The starting design is a 67-residue minibinder with two helices, modelled against a DUF86 domain-containing protein. Its first helix lies along a largely helical face of the target and supplies most of the contacts, while the second touches one end of the site.

Target sequence: MYNDEDDFKSQDEIQKMPLYQKGWEIMILSKKIAEIIPRDEELIGSYAHYLTVDSGLICAKIAGAEAGDLYDLRMENAAIIRKAARDLLTYTSALKAFGFSEPEYLDLLRNAIEEFRILFAKWVAGFDQWNYIIDRWGLFNPPGINYDDKNDI

Starting binder sequence: MRSLEDFDDEDDELFEEFSEAFHEYDKAQNRLLYHRRLGDDEGLPEFEEKFEEAAERFLEAWEELFR

In silico complex, binder last:
């Protein structure tokens, strides 16, 4: 009987990916920053939540992108990861402006995100453009394939 | 997930569960989307059930972490 799990990276293989390891570092740094944020301040307290969700999303979506290897599904996961990473940068700027007590943690997080970006670009460049079904929304098709082409075989 | 060994106390335990549930939710979601795109109608009930289970676990983990 066909075992769907054998066609995709194991969790061990995902955990060895340099991209995933950097994403994990981002998640741990974000957790530490969130723990320091004063909870009794209305505006700044919300950033603890944002940091936790967006940094957790990065690791989870790398695993998700490896669980469905169609080109447009991988690209969609990658786009969401990119948004989360850029939003984390915005949060570090906001926290600095609000006087966050441990600015060295913000610098560490920003540096980790820059390293992540470099690994991310390599990861996306490796997506198999020819393992696709036509994206009828028109965002993520291989060169020469249009959203309204008649065949996706 | 052995890399979660970095979490050392009860608050870290809630974070560990949140992260694990998020991973399973995202993997289950993408596996379901994959099989929908392939037109695997016979397989869909299995993947839908797995996604529903992962979503329930993630909702619980979210509620516990952000109480």
């Amino acid at each position: 009987m066909y075992n769907d799990e054998d066609d995709f990276k194991s969790q061990d293989e995902i955990q060895k990916m340099p991209l995933y390891q950097k994403g994990w570092e981002i998640m741990i740094l974000s957790k530490k920053i969130a723990e320091i944020i004063p909870r009794d301040e209305e505006l700044i307290g919300s950033y603890a939540h944002y940091l936790t969700v967006d940094s957790g999303l990065i690791c989870a979506k790398i695993a998700g992108a490896e669980a469905g290897d169609l080109y447009d599904l991988r690209m969609e996961n990658a786009a969401i990861i990119r948004k989360a990473a850029r939003d984390l940068l915005t949060y570090t700027s906001a926290l600095k402006a609000f006087g966050f007590s441990e600015p060295e943690y913000l610098d560490l997080l920003r540096n980790a995100i820059e390293e992540f970006r470099i690994l991310f670009a390599k990861w996306v460049a490796g997506f198999d453009q020819w393992n696709y079904i036509i994206d009828r929304w028109g965002l993520f098709n291989p060169p020469g394939i249009n959203y309204d082409d008649k065949n996706d075989i | 997930m052995r890399s979660l060994e970095d979490f050392d106390d009860e608050d870290d335990e809630l974070f560990e569960e949140f992260s694990e549930a998020f991973h399973e939710y995202d993997k289950a979601q993408n596996r379901l989307l994959y099989h929908r795109r392939l037109g695997d109608d016979e397989g869909l009930p299995e993947f839908e059930e797995k996604f529903e289970e992962a979503a329930e676990r993630f909702l619980e983990a979210w509620e516990e972490l952000f109480r």

The binder's Phe15, Phe22, Trp62 and Phe66 cover a stretch of target that includes Met27, Thr52, Val53 and Leu57. Further along, the binder's Asp26 pairs with target Lys61, its Asn30 hydrogen-bonds to target Asn77, and its Tyr34 and Arg37 reach the loop around target Leu70. All structures and binding verdicts here come from computation, and none from measurement. Each design edits the parent, meaning the best binder so far.

Carrying p.Phe15Gln, the binder is predicted to bind far worse than the parent. The phenyl ring rests against the target's Met27, Lys31 and Thr52, whereas the glutamine variant cannot be placed reliably. A polar amide is probably a poor substitute for that broad nonpolar surface.

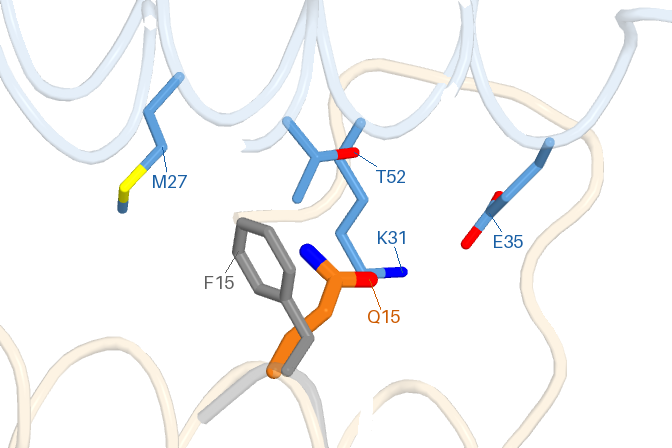
The p.Phe15Gln variant is laid onto the parent's pose near target Met27, Lys31 and Thr52, with the old side chain gray, the new one orange and target residues blue. The close-ups each come from a single predicted structure, whose polar contacts are dashed; the discussion ignores those that don't recur across predictions.

As far as predicted binding goes, p.Asp26Asn is strongly detrimental. The side chain still touches target Ala60 and Lys61, but its salt bridge to the lysine becomes a hydrogen bond, and binder Gln29 also bonds to that lysine. These modest changes do not readily explain so large a loss.

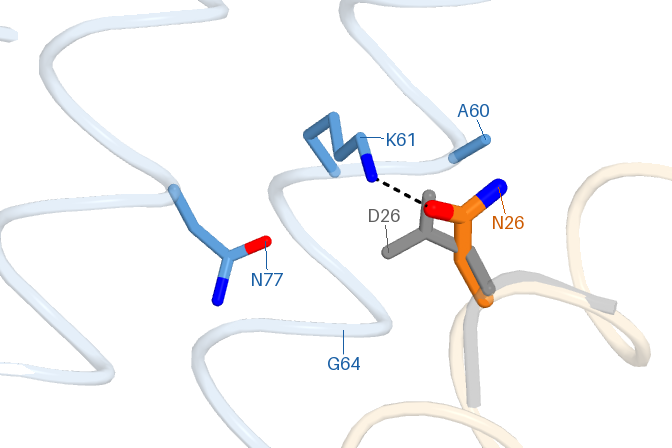
The p.Asp26Asn edit is shown with target Ala60 and Lys61.

What p.Phe15Asp does to modelled binding is weaken it greatly. No dependable pose emerges. Although target Lys31 offers a positive charge nearby, a short carboxylate presumably cannot replace the ring's packing and is costly to strip of water.

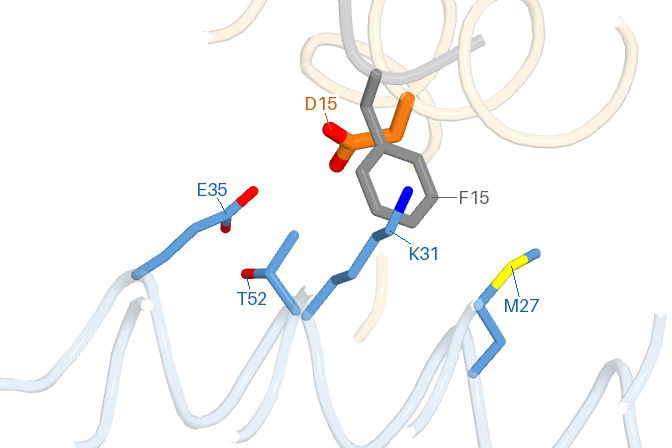
The p.Phe15Asp edit is shown with target Met27, Lys31, Glu35 and Thr52.

When p.Asn30Ala is evaluated for binding, the computed call is very unfavorable. Asparagine sits against target Gly64 and hydrogen-bonds to target Asn77; with alanine, the binder's placement becomes uncertain. A methyl group cannot make that bond, which may help fix the helix in position.

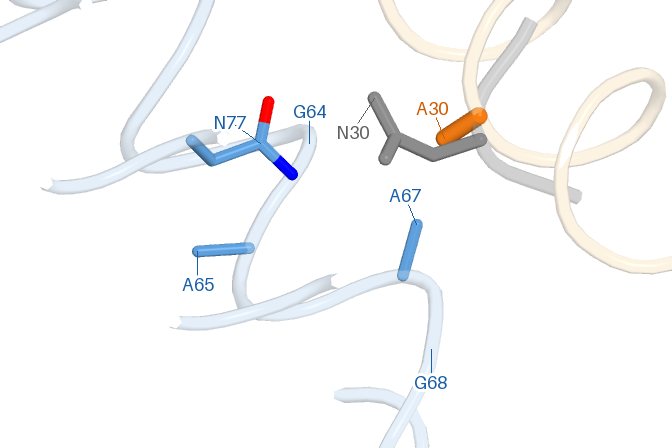
The p.Asn30Ala edit is shown with target Gly64 and Asn77.

With p.Leu38Val, the binder is expected to bind better than the parent. Leucine and valine both merely graze target Ile133, so the local contacts do not account for the gain. Binder Asn30 newly touches target Ala67, perhaps reflecting a small shift of the helix. This design becomes the parent.

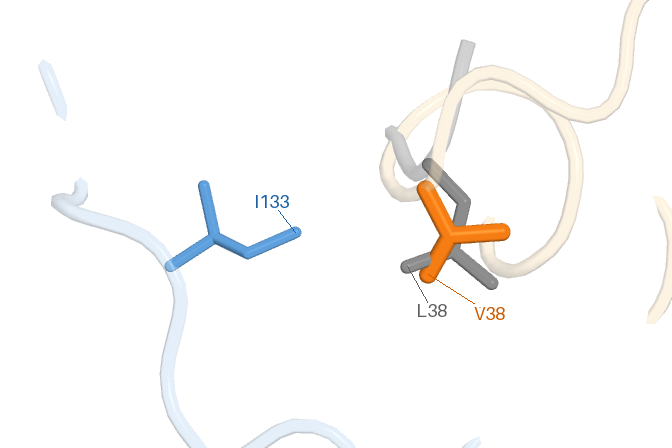
The p.Leu38Val edit is shown with target Ile133.

For predicted binding, p.Tyr34Gln is highly detrimental. Tyrosine lies against target Phe8 and Leu70. Glutamine gives up Phe8, touches Gly68 and Leu70, and hydrogen-bonds to Asp69 and the loop's backbone. Elsewhere, binder Asn30, Arg31 and Arg37 lose contacts. The new polar bonds apparently do not make up for the ring.

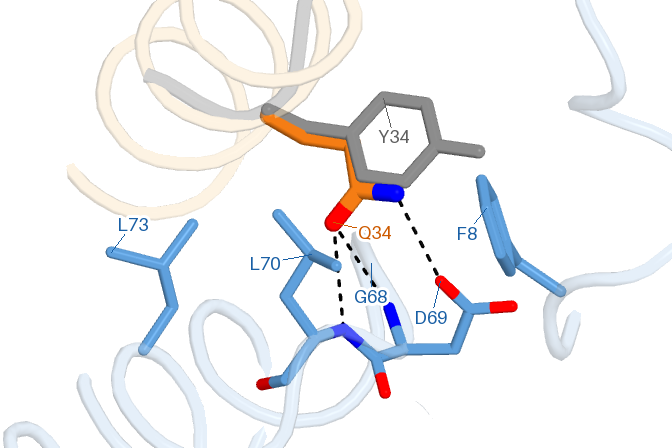
The p.Tyr34Gln edit is shown with target Phe8, Gly68, Asp69 and Leu70.

The effect of p.His23Met is to strengthen modelled binding. Histidine hydrogen-bonds to target Tyr20 and touches Cys59 and Ala60, while methionine settles against target Gln11 and Ala63. Binder Asn30 gains target Gly68, though binder Arg31 loses its salt bridge to target Glu5 and binder Tyr34 leaves target Phe8. A flexible nonpolar chain may fit this spot better than a rigid polar ring. The edit joins p.Leu38Val in the parent.

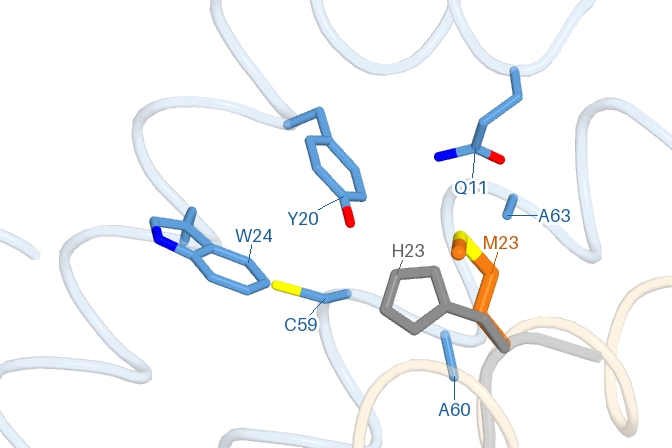
The p.His23Met edit is shown with target Gln11, Tyr20, Ala60 and Ala63.

The computed call on p.Phe15Tyr is neutral, and the parent stands. The ring stays against target Lys31, exchanges target Met27 for Thr52, and hydrogen-bonds to that threonine. Set beside glutamine and aspartate, tyrosine suggests that the aromatic ring matters and a polar tip is tolerated.

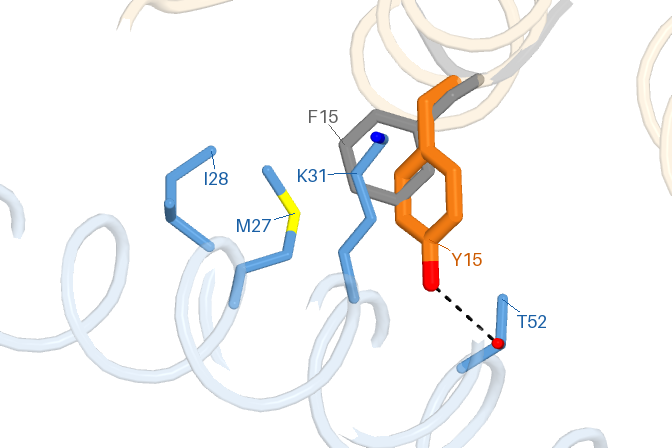
The p.Phe15Tyr edit is shown with target Met27, Lys31 and Thr52.

Carrying p.Arg2Glu, the binder is predicted to bind much like the parent, which is retained. Neither residue keeps up any contact with the target from the binder's N-terminal loop, which probably explains why reversing the charge matters so little.

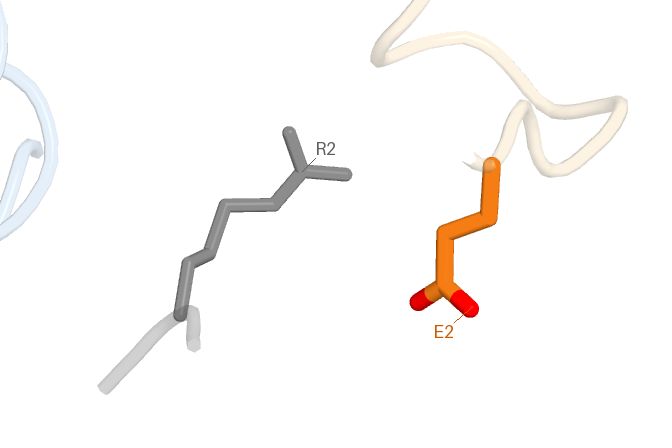
The p.Arg2Glu edit is shown with the parent laid onto the new pose and no target residue close enough to draw.

In terms of expected binding, p.Tyr34Ile is severely detrimental. Contact moves from target Leu70 to Gly68, and binder Asn30 loses its backbone hydrogen bond to target Gly64 and its packing against Ala67 and Gly68. Nonpolar character alone seems insufficient: both isoleucine and glutamine lack tyrosine's long, flat shape, and both disturb Asn30.

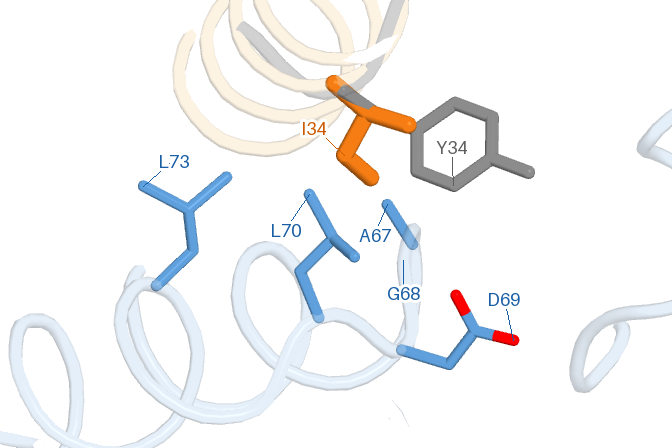
The p.Tyr34Ile edit is shown with target Gly68 and Leu70.

What p.Asp26Ser does to predicted binding is leave it about as is, so aspartate stays. Serine loses target Lys61 but touches Ala60 and hydrogen-bonds to its backbone. Binder Gln29 takes up the lysine and binder Arg31 regains target Glu5, while binder Asn30 loses some contacts. The Lys61 salt bridge thus looks dispensable in this parent, and lost charge alone is a doubtful explanation for the asparagine result.

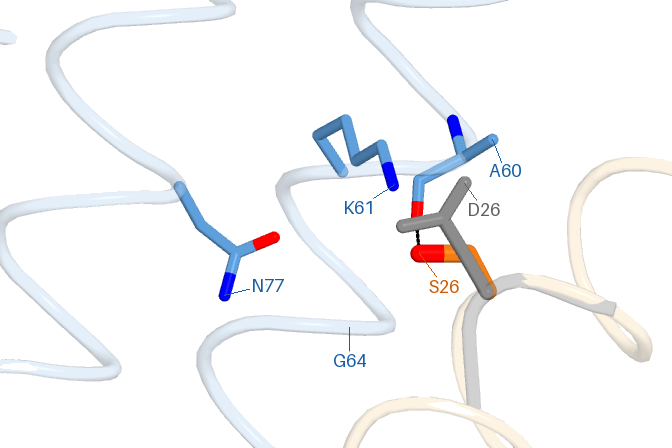
The p.Asp26Ser edit is shown with target Ala60 and Lys61.

Assessed for binding, p.Trp62Arg receives a neutral prediction and is not adopted. On the second helix, tryptophan rests against target His49 and Val53. Arginine keeps the valine contact with its long side chain and hydrogen-bonds to the histidine, plausibly an even trade.

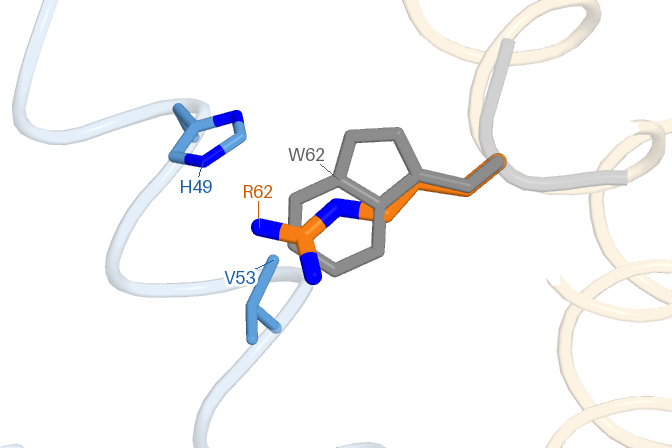
The p.Trp62Arg edit is shown with target His49 and Val53.

With p.Phe7Leu, the binder is modelled to bind about as well as the parent. From the N-terminal loop, leucine leans on target Lys31 just as phenylalanine does, so this contact appears not to need a ring.

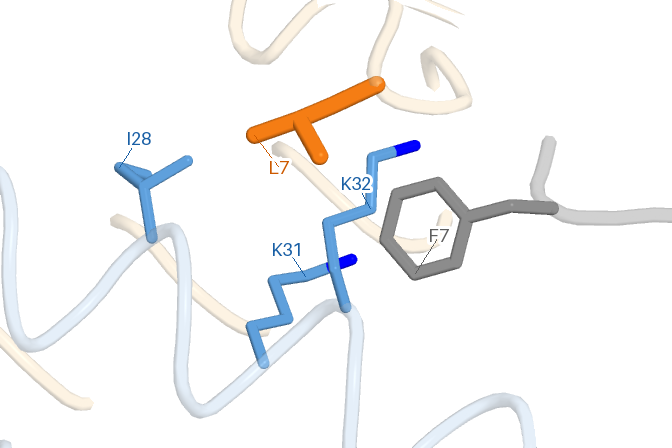
The p.Phe7Leu edit is shown near target Ile28, Lys31 and Lys32, with the parent laid onto the new pose.

As far as computed binding goes, p.Phe7Gln is neutral. Glutamine lets go of target Lys31 and finds no lasting partner, suggesting that the contact itself contributes little.

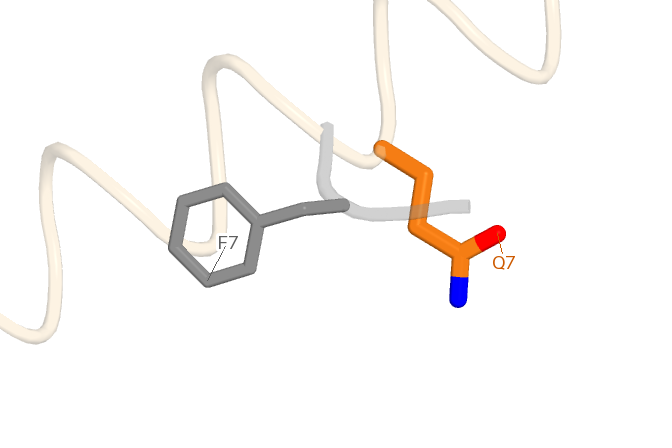
The p.Phe7Gln edit is shown with the parent laid onto the new pose and no target residue near enough to draw.

The p.Phe7Pro edit leaves predicted binding essentially unchanged. Proline also drops the contact with target Lys31, and it restricts the backbone without evident cost. The position seems permissive, and the parent keeps its phenylalanine.

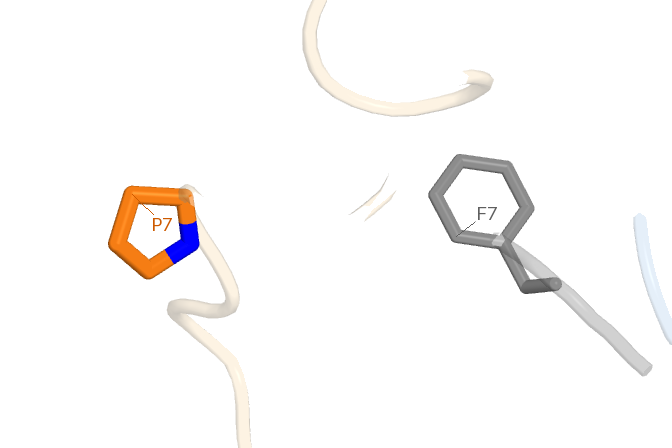
The p.Phe7Pro edit is shown with the parent laid onto the new pose and no target residue in drawing range.

For p.Phe22Asn, the computed verdict on binding is strongly unfavorable. Phenylalanine covers target Gly56, Leu57 and Ala60. Asparagine keeps Ala60 and hydrogen-bonds to the Gly56 backbone but abandons Leu57, and binder Asn30 loses contacts too. Glycine and alanine leave a shallow surface on a helix, which a broad ring probably fills better than a small amide.

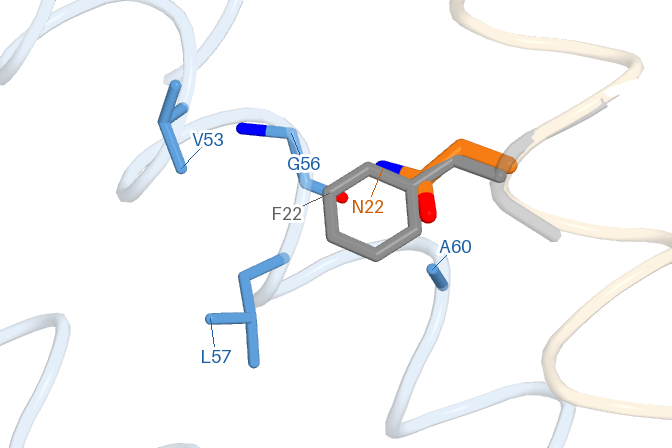
The p.Phe22Asn edit is shown with target Gly56, Leu57 and Ala60.

Carrying p.Asn30Thr, the binder is predicted to bind worse than the parent. Threonine preserves the backbone hydrogen bond to target Gly64 and the packing against Gly64 and Ala67, but misses Gly68 and Asn77. New contacts from binder Tyr34 and Asp40 to the target's N-terminus do not appear to compensate. Together with alanine, this points to the value of an amide that reaches Asn77.

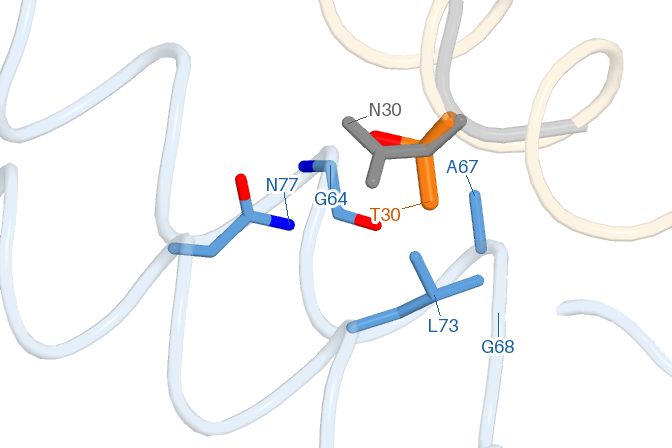
The p.Asn30Thr edit is shown with target Gly64, Ala67, Gly68 and Asn77.

For expected binding, p.Lys27Met is beneficial. Lysine touches target Ala63 and Ala67 without forming a salt bridge; methionine keeps both and adds target Gln11 and Ile14. Binder Met23 also reaches Ile14, and binder Phe15 gains target Trp24 and Ile28, while binder Phe7 leaves target Lys31. Removing an unpaired charge from a mostly nonpolar patch likely permits closer packing. This design becomes the parent.

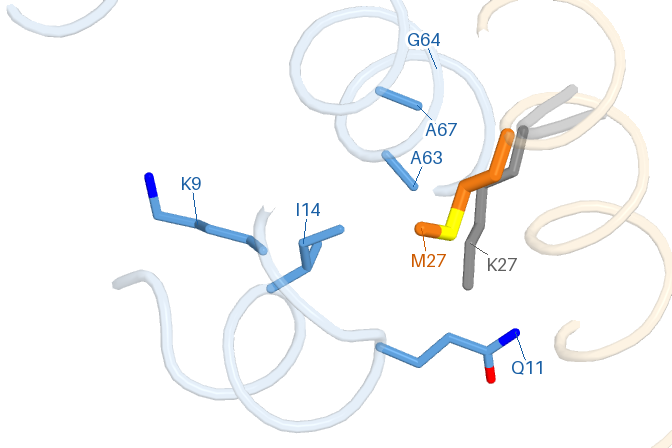
The p.Lys27Met edit is shown with target Gln11, Ile14, Ala63 and Ala67.

The best design overall is therefore p.His23Met+p.Lys27Met+p.Leu38Val, which has a confidently modelled interface and is predicted to bind far better than the start.

Final binder sequence: MRSLEDFDDEDDELFEEFSEAFMEYDMAQNRLLYHRRVGDDEGLPEFEEKFEEAAERFLEAWEELFR

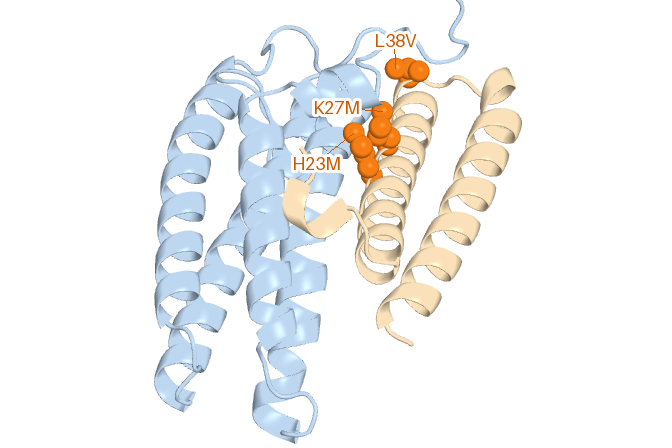
The whole final complex is shown with the target pale blue, the binder pale orange and the side chains that differ from the start as orange spheres.

Against this target, the predictions favor a helix with aromatic side chains at binder positions 15, 22 and 34. Phe15 meets the target around Trp24, Met27 and Lys31, where tyrosine also serves; Phe22 covers target Gly56, Leu57 and Ala60; and Tyr34 rests on target Leu70. They favor methionines at binder positions 23 and 27 against target Gln11, Ile14 and Ala63, and asparagine at 30, bridging target Gly64 and Asn77. Valine is preferred to leucine at 38, for unclear reasons. Binder position 26 accepts aspartate or serine, 62 accepts tryptophan or arginine, and 2 and 7 tolerate every edit tried. Binder Asp12, Arg37 and Phe66 also sit in the interface but remain untested. The predictions disfavor asparagine at 26, alanine or threonine at 30, isoleucine at 34, and smaller polar residues in place of the rings at 15, 22 and 34, even when they bring new hydrogen bonds.